# Reading a nanobody interface, one mutant at a time

An aspartate on a helix, just ahead of a short loop, marks this site on the target, a putative flavin-nucleotide-binding protein from bacteria. The binder is a 117-residue nanobody, numbered sequentially rather than by an antibody scheme. All structures and binding effects here are computed, not measured, and may be mistaken.

Target sequence: MTVGLLTPEVAAEIDSAVLCWMATSDDAGRPSVSPKEMFLVYDAERLLIAEIASPRSMRNVRQNAQVCVSVLDIFLQRGHKMEGTCRIVSPEDADFEELSAPLQEMAGSFEVRHVFELTVTRLTPILAPSYVKHPERTEAYFRENAYQAYGVRPVDGQ

Starting nanobody: QVQLVESGGGLVQAGDSLRLSCAASGRLPGARSMGWFRQAPGKERERVASIGWGGGIADYADSVKGRFTISRDNAKRTLYLQMNTLKPEDTAVYYCAARGPLGGYYWGQGTQVTVSS

This is the structural model for those sequences.
Amino acid sequence: MTVGLLTPEVAAEIDSAVLCWMATSDDAGRPSVSPKEMFLVYDAERLLIAEIASPRSMRNVRQNAQVCVSVLDIFLQRGHKMEGTCRIVSPEDADFEELSAPLQEMAGSFEVRHVFELTVTRLTPILAPSYVKHPERTEAYFRENAYQAYGVRPVDGQ
Amino acid sequence: QVQLVESGGGLVQAGDSLRLSCAASGRLPGARSMGWFRQAPGKERERVASIGWGGGIADYADSVKGRFTISRDNAKRTLYLQMNTLKPEDTAVYYCAARGPLGGYYWGQGTQVTVSS
């Protein structure tokens, strides 16, 4: 059963993530997790990830199309896991130009060689326990707590 | 050096429609979404609508739902805002924006929309 689709709220969360983490495995079940920087929500069902130089991810998806992609906001300590079936879209496929164009815009001078098209069939929240135990806490609370924990501040004039 | 340039603003009567356009002068590396914001005199800038870079998911402020439609033509790198059934309270400077991770924005210069009763 499909649990949730990429709603506007989830899409905004994904749009705010610097990296997604693409988990793949080979036909023997050997896992690999790669960070990807160039990705976007294409519609309510699909996440697209640019393939620029990802030989292990390519090899694994060819052997096993089941993929999990996660995003996380480290300041708010929340995100989502997206599970589903990944298709490799190659330049000879009829839809390559359509699917790669927005990724190529994002990638600038780097060539998008293929597109990983993830059809999301399961969406699972990643939440720090504090969201459950202390629902009254605000985003400002979580950001300030993270700033203190990481020893950082938003950049202001000194 | 990328610029966002809005067009299509103007003076209209209540009930009229307008279509705003926003063109980017080049690629917007790192952008993940685009949107329209507006600022009326004496008020804070507010989000009107946003759309993901892929063009398939839009979100709207409650005050404009059902009246405004955001869309993006990926081939032309152009963002649109179709504004139907305009009301005097829609009067504002409308800004095109693009956003990447961590909330950074590219902003246009703004275009004035004035709706008279």

That aspartate is the target's Asp15. Each mutant is made from, and compared with, the template, meaning the best design so far. Replacements are always in the binder.

## Mutant 1

Q: Gly52 in CDR2 grazes the target's Asp15. How does aspartate in place of Gly52 affect complex formation?

A: Complex formation is predicted to be strongly disfavoured, and no reliable binding arrangement emerges. The new carboxylate may crowd the interface and repel Asp15.

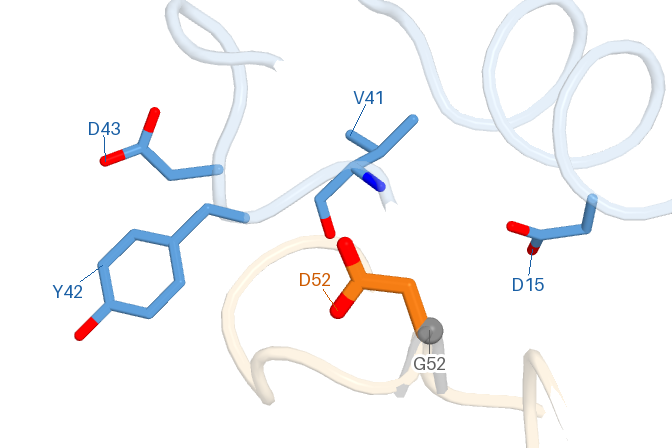
Aspartate in place of Gly52, laid onto the template's pose near target Asp15 and Tyr42, with the old side chain gray, the new orange and target residues blue. Throughout, dashed lines are the polar contacts of just the one model drawn; the discussion ignores those that don't recur across predictions.

## Mutant 2

Q: Gly54 in CDR2 brushes target Leu40, Val41 and Tyr42, while Arg99 in CDR3 has no lasting contact. With alanine in place of Gly54 and serine in place of Arg99, would the binder lose grip?

A: No, its predicted grip tightens, and this becomes the template. Ala54 rests against target Tyr42 and Pro102, and Ser99 stays uninvolved. Binder Leu102 gains a backbone hydrogen bond with target Ser16, although a few other contacts lapse. The added methyl may fill a small hydrophobic gap, but either replacement could be responsible.

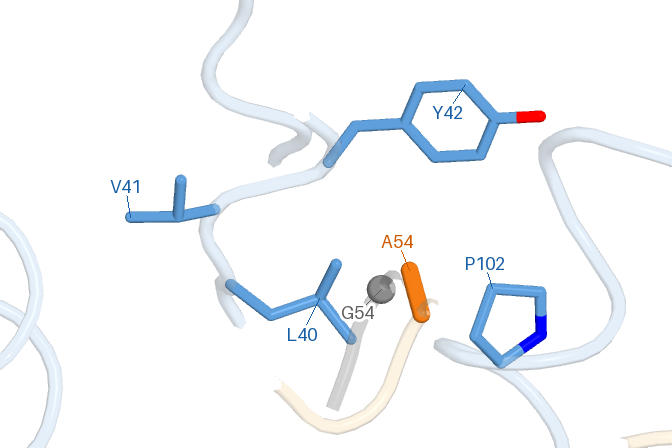
Alanine in place of Gly54, beside target Leu40, Val41, Tyr42 and Pro102.

## Mutant 3

Q: Arg32 in CDR1 hydrogen-bonds to the backbone of target Asp15, Ala17, Glu37 and Phe39, and lies against Asp15, Phe39 and Met106. Leu102 in CDR3 meets target Ser16 and Val18. Would tyrosine in place of Arg32, with valine in place of Leu102, beat the template?

A: Probably not; it is predicted to fall far short, with no credible pose. Tyrosine cannot reproduce arginine's spread of hydrogen-bond donors, though valine may share the blame.

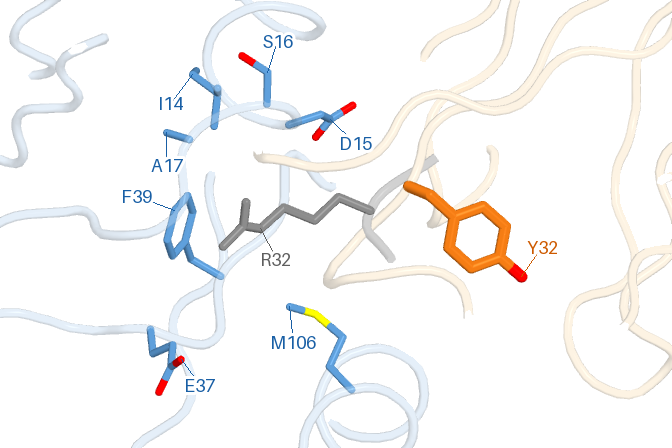
Tyrosine in place of Arg32, among target Asp15, Ala17, Glu37, Phe39 and Met106.

## Mutant 4

Q: Pro101 in CDR3 leans on target Val18. If we put glycine in place of Pro101, do we lose affinity?

A: Yes, predicted affinity falls. Gly101 forms a backbone hydrogen bond with target Asp15, but the Val18 contact goes, as does binder Leu102's bond to target Ser16. Proline probably both supplies hydrophobic surface and steadies the loop.

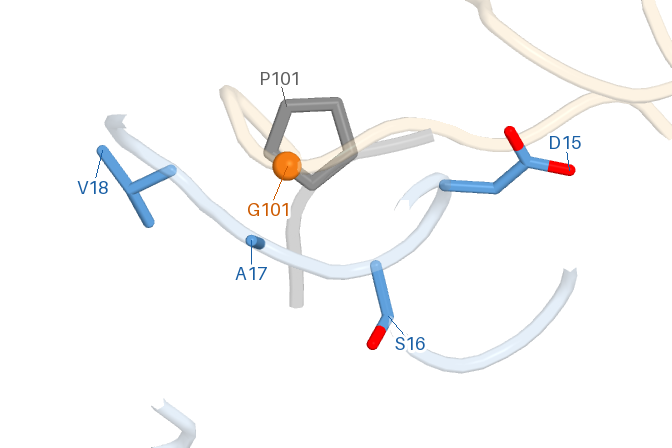
Glycine in place of Pro101, near target Asp15, Ser16, Ala17 and Val18.

## Mutant 5

Q: Arg32 holds its backbone hydrogen bonds, and Ile57 in CDR2 nestles against target Leu6, Pro8, Val41, Asp43 and Ala44. Is a mutant with isoleucine in place of Arg32 and valine in place of Ile57 going to bind worse?

A: Yes, far worse in the prediction, which yields no trustworthy complex. Isoleucine has no side-chain donors and valine offers less surface than Ile57; their effects cannot be separated.

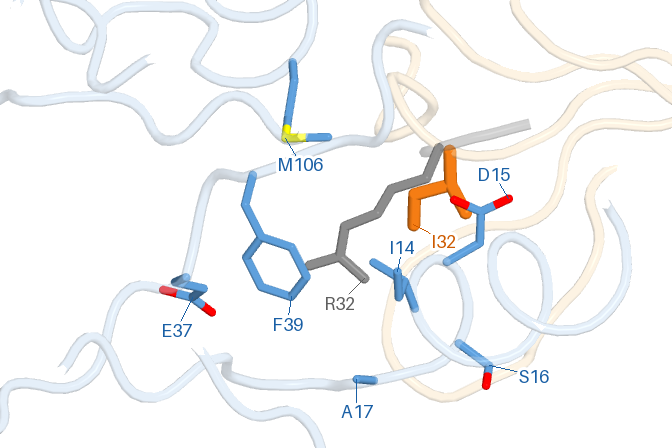
Isoleucine in place of Arg32, laid onto the template's pose near target Asp15, Glu37 and Phe39.

## Mutant 6

Q: Arg32 reaches the target backbone around Asp15 and Glu37. What does aspartate in place of Arg32, alone, do to complex formation?

A: It is predicted to be heavily disfavoured, with no dependable pose. A short, negative side chain probably suits neither the backbone carbonyls nor the acidic neighbours.

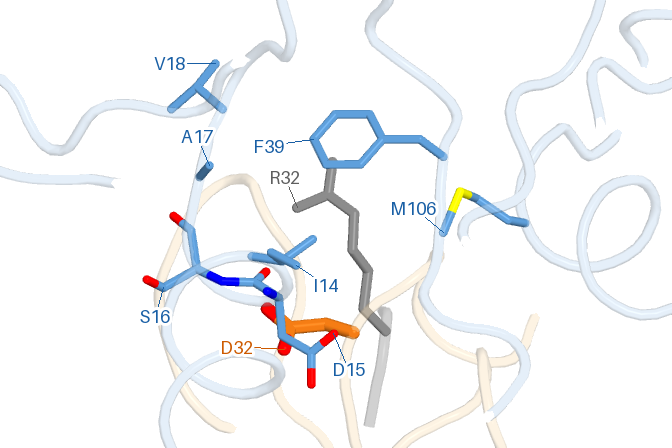
Aspartate in place of Arg32, laid onto the template's pose near target Asp15, Phe39 and Met106.

## Mutant 7

Q: Ala54 touches target Tyr42 and Pro102, while Gly56 in CDR2 skims Tyr42 and Asp43. Would glycine in place of Ala54, with alanine in place of Gly56, loosen the grip?

A: Yes, the modelled grip loosens greatly. Gly54 makes only glancing contact, and Ala56 presses on target Asp43. Binder Arg27 gains contacts, but Arg72 loses its salt bridge to target Glu105 and Leu102 its bond to target Ser16. The lost methyl may matter, and position 56 may need glycine's flexibility.

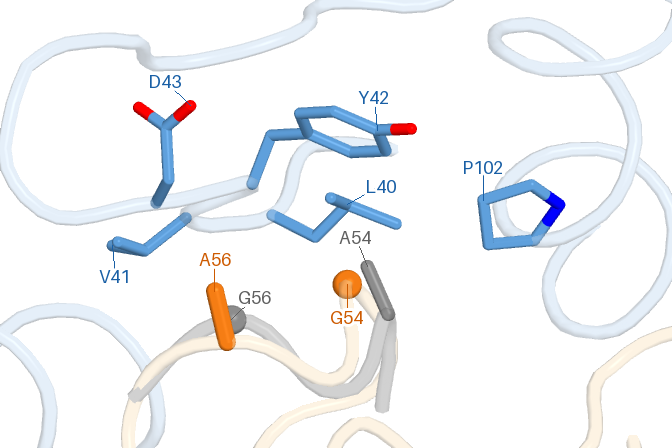
Glycine in place of Ala54 and alanine in place of Gly56, beside target Tyr42, Asp43 and Pro102.

## Mutant 8

Q: Gly30 in CDR1 just reaches target Met106, and Trp53 in CDR2 covers target Leu40, Pro102 and Glu105. Would serine in place of Gly30, with phenylalanine in place of Trp53, outdo the template?

A: Probably not; its predicted binding is much weaker. Ser30 hydrogen-bonds to target Glu105 and Phe53 meets target Tyr42 and Pro102, but the pose shifts. Binder Arg32 loses its bonds to target Ala17, Glu37 and Phe39, which likely outweighs the gains.

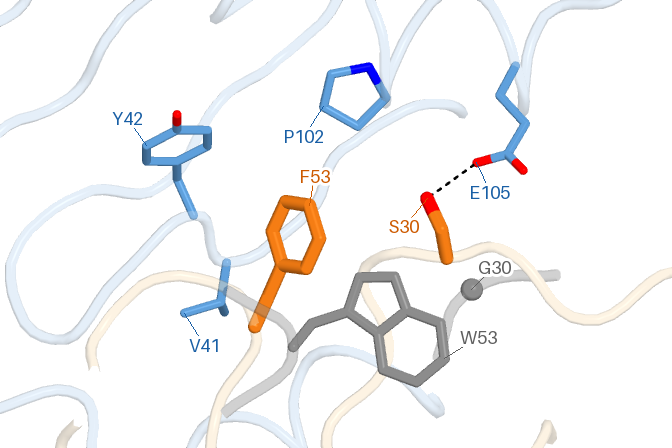
Phenylalanine in place of Trp53 and serine in place of Gly30, with the old binder laid onto the new pose near target Tyr42, Pro102 and Glu105.

## Mutant 9

Q: Neither Gly104 nor Tyr105 in CDR3 keeps contact with the target. With arginine in place of Gly104 and lysine in place of Tyr105, do we lose affinity?

A: No, we gain predicted affinity, and both replacements enter the template. Neither new residue holds a contact, so the interface does not explain this. Added positive charge might complement an acidic target from a distance.

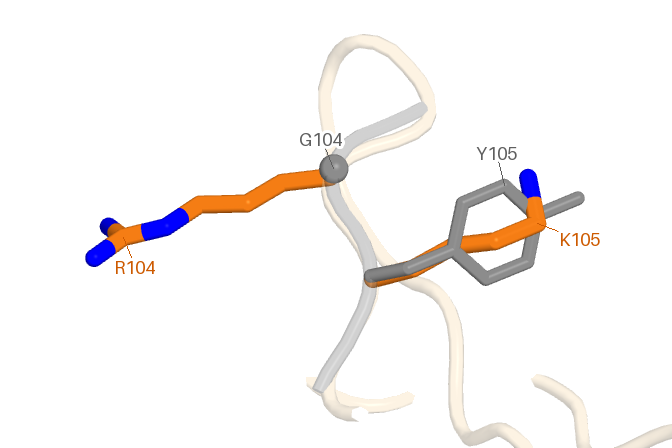
Arginine in place of Gly104 and lysine in place of Tyr105, with no target residue close enough to draw.

## Mutant 10

Q: Arg27 in CDR1 hydrogen-bonds to the backbone of target Gln104, and Arg32 retains its network. Will asparagine in place of Arg27, with leucine in place of Arg32, bind worse?

A: Yes, it is expected to be much worse, and no convincing pose appears. Leucine cannot supply Arg32's hydrogen bonds, and the shorter asparagine may add to the loss.

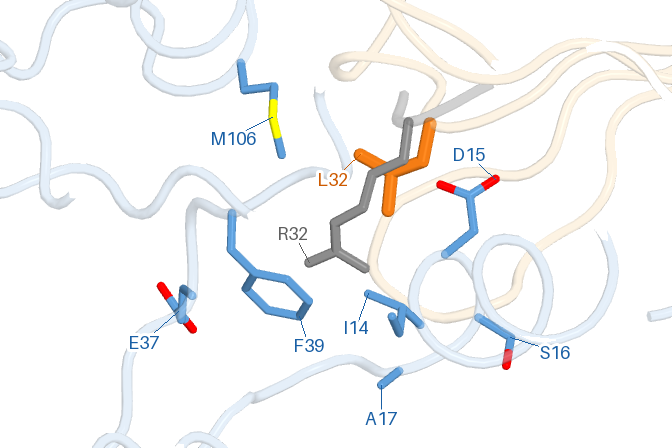
Leucine in place of Arg32, among target Asp15, Ala17, Glu37, Phe39 and Met106.

## Mutant 11

Q: Gly30 brushes target Met106, and Gly100 in CDR3 brushes target Asp15 and Ser16. How do leucine in place of Gly30 and lysine in place of Gly100 affect complex formation?

A: It is predicted to be sharply disfavoured, leaving the pose uncertain. One or both positions may lack room for a large side chain, even a lysine that could pair with Asp15.

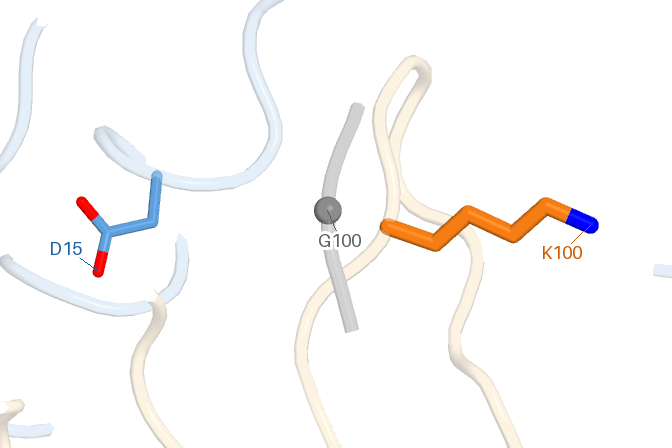
Lysine in place of Gly100, near target Asp15.

## Mutant 12

Q: Ser33 in CDR1 lightly contacts target Asp15, as Gly103 in CDR3 does target Ser16. Would leucine in place of Ser33, with glutamine in place of Gly103, cost the binder its grip?

A: Yes, the computed grip slackens considerably. Leu33 sits against target Asp15, and Gln103 hydrogen-bonds to the backbone of Asp15 and Ala17. However, the pose moves: binder Ile57 leaves target Leu6 and Val41, and Trp53 loses a hydrogen bond to target Glu105. The extra bulk seemingly pushes CDR2 out of position.

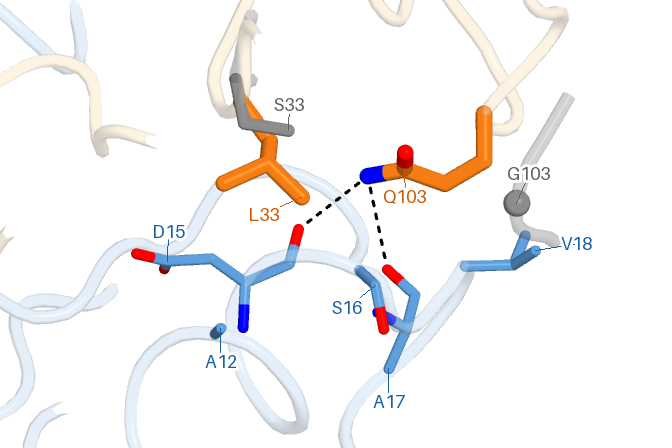
Glutamine in place of Gly103 and leucine in place of Ser33, with the old binder laid onto the new pose near target Asp15, Ser16 and Ala17.

## Mutant 13

Q: Trp53 lies against target Leu40, Pro102 and Glu105, and hydrogen-bonds to Glu105. Would leucine in place of Trp53 beat the template?

A: Most likely, yes; predicted binding improves, and this becomes the template. Leu53 keeps only the Leu40 contact, but the backbones of binder Arg27's neighbours Leu28 and Gly30 now hydrogen-bond to those of target Glu105 and Met106, and Arg27 bonds to the backbone of target Gly108. Removing the ring may let CDR1 settle closer. The earlier phenylalanine is still aromatic and came with Ser30, so it is not a clean comparison.

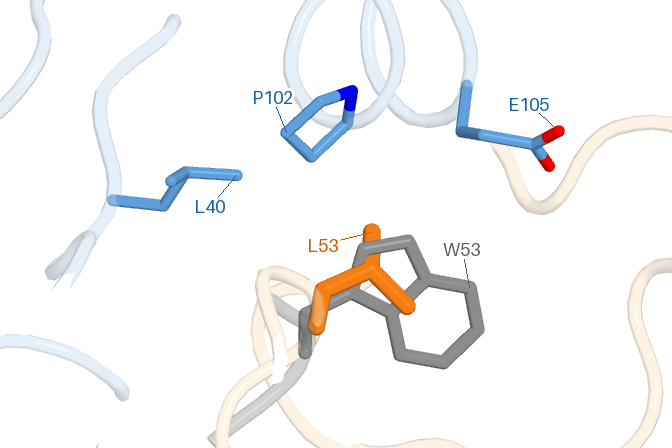
Leucine in place of Trp53, beside target Leu40, Pro102 and Glu105.

## Mutant 14

Q: Arg32 still bonds to the backbone of target Asp15, Ala17, Glu37 and Phe39. If we put lysine in place of Arg32, do we lose affinity?

A: Yes, modelled affinity drops. Lys32 still lies against target Asp15, Phe39 and Met106, but of the hydrogen bonds only that to Ala17 survives. Length and charge apparently preserve the pose, while the full network needs arginine's broad guanidinium group.

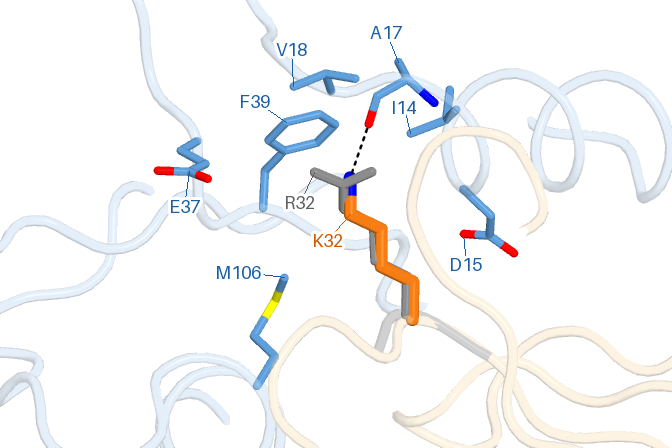
Lysine in place of Arg32, among target Asp15, Ala17, Glu37, Phe39 and Met106.

## Mutant 15

Q: Besides hydrogen bonding, Arg32 rests against target Phe39 and Met106. Is phenylalanine in place of Arg32 going to bind worse?

A: Yes, far worse by prediction, with no well-defined complex. A ring might suit those hydrophobic neighbours, but it offers the target's backbone no hydrogen bonds.

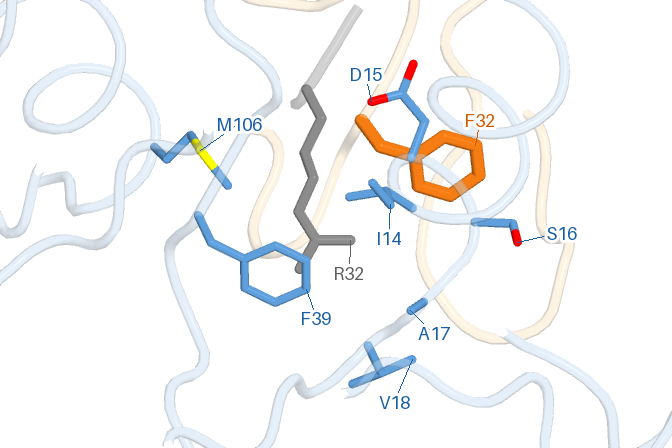
Phenylalanine in place of Arg32, laid onto the template's pose near target Asp15, Phe39 and Met106.

## The resulting design

Mutant 13 is the best overall, with a confidently modelled interface and far better predicted binding than the start. It carries Leu53, Ala54, Ser99, Arg104 and Lys105.

Final sequence: QVQLVESGGGLVQAGDSLRLSCAASGRLPGARSMGWFRQAPGKERERVASIGLAGGIADYADSVKGRFTISRDNAKRTLYLQMNTLKPEDTAVYYCAASGPLGRKYWGQGTQVTVSS

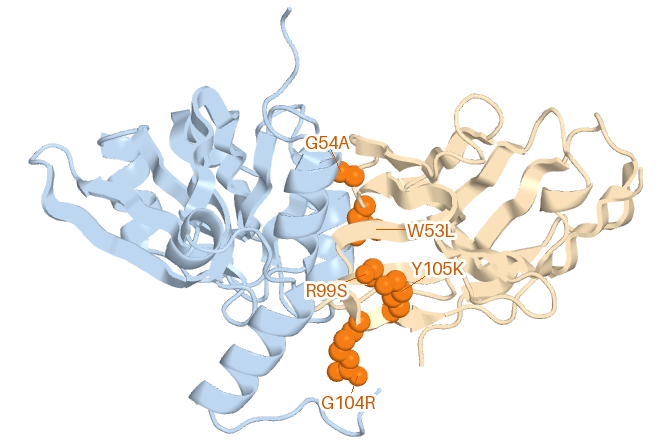
The final complex, with the target pale blue, the binder pale orange and side chains that differ from the start as orange spheres.

## What this target wants

Above all, the predictions favour arginine at binder position 32, bonding to the backbone of target Asp15, Ala17, Glu37 and Phe39. Every mutant lacking it fares worse, lysine least so.

In CDR2 they favour compact hydrophobic side chains: Leu53 against target Leu40, Ala54 against target Tyr42 and Pro102, and Ile57 in the patch around target Leu6 and Val41. Binder Pro101 and Leu102 cover target Val18. CDR1 meets the target's backbone from Glu105 to Gly108, while binder Arg77 forms a salt bridge with Glu105. Positive residues at binder positions 104 and 105 help as a pair, for unclear reasons.

The predictions argue against aspartate at binder positions 32 and 52, and against glycine at 101. They also discourage enlarging the binder's Gly30, Ser33, Gly56, Gly100 and Gly103, although each was changed only alongside another residue. New contacts seem worth little when they displace the existing pose.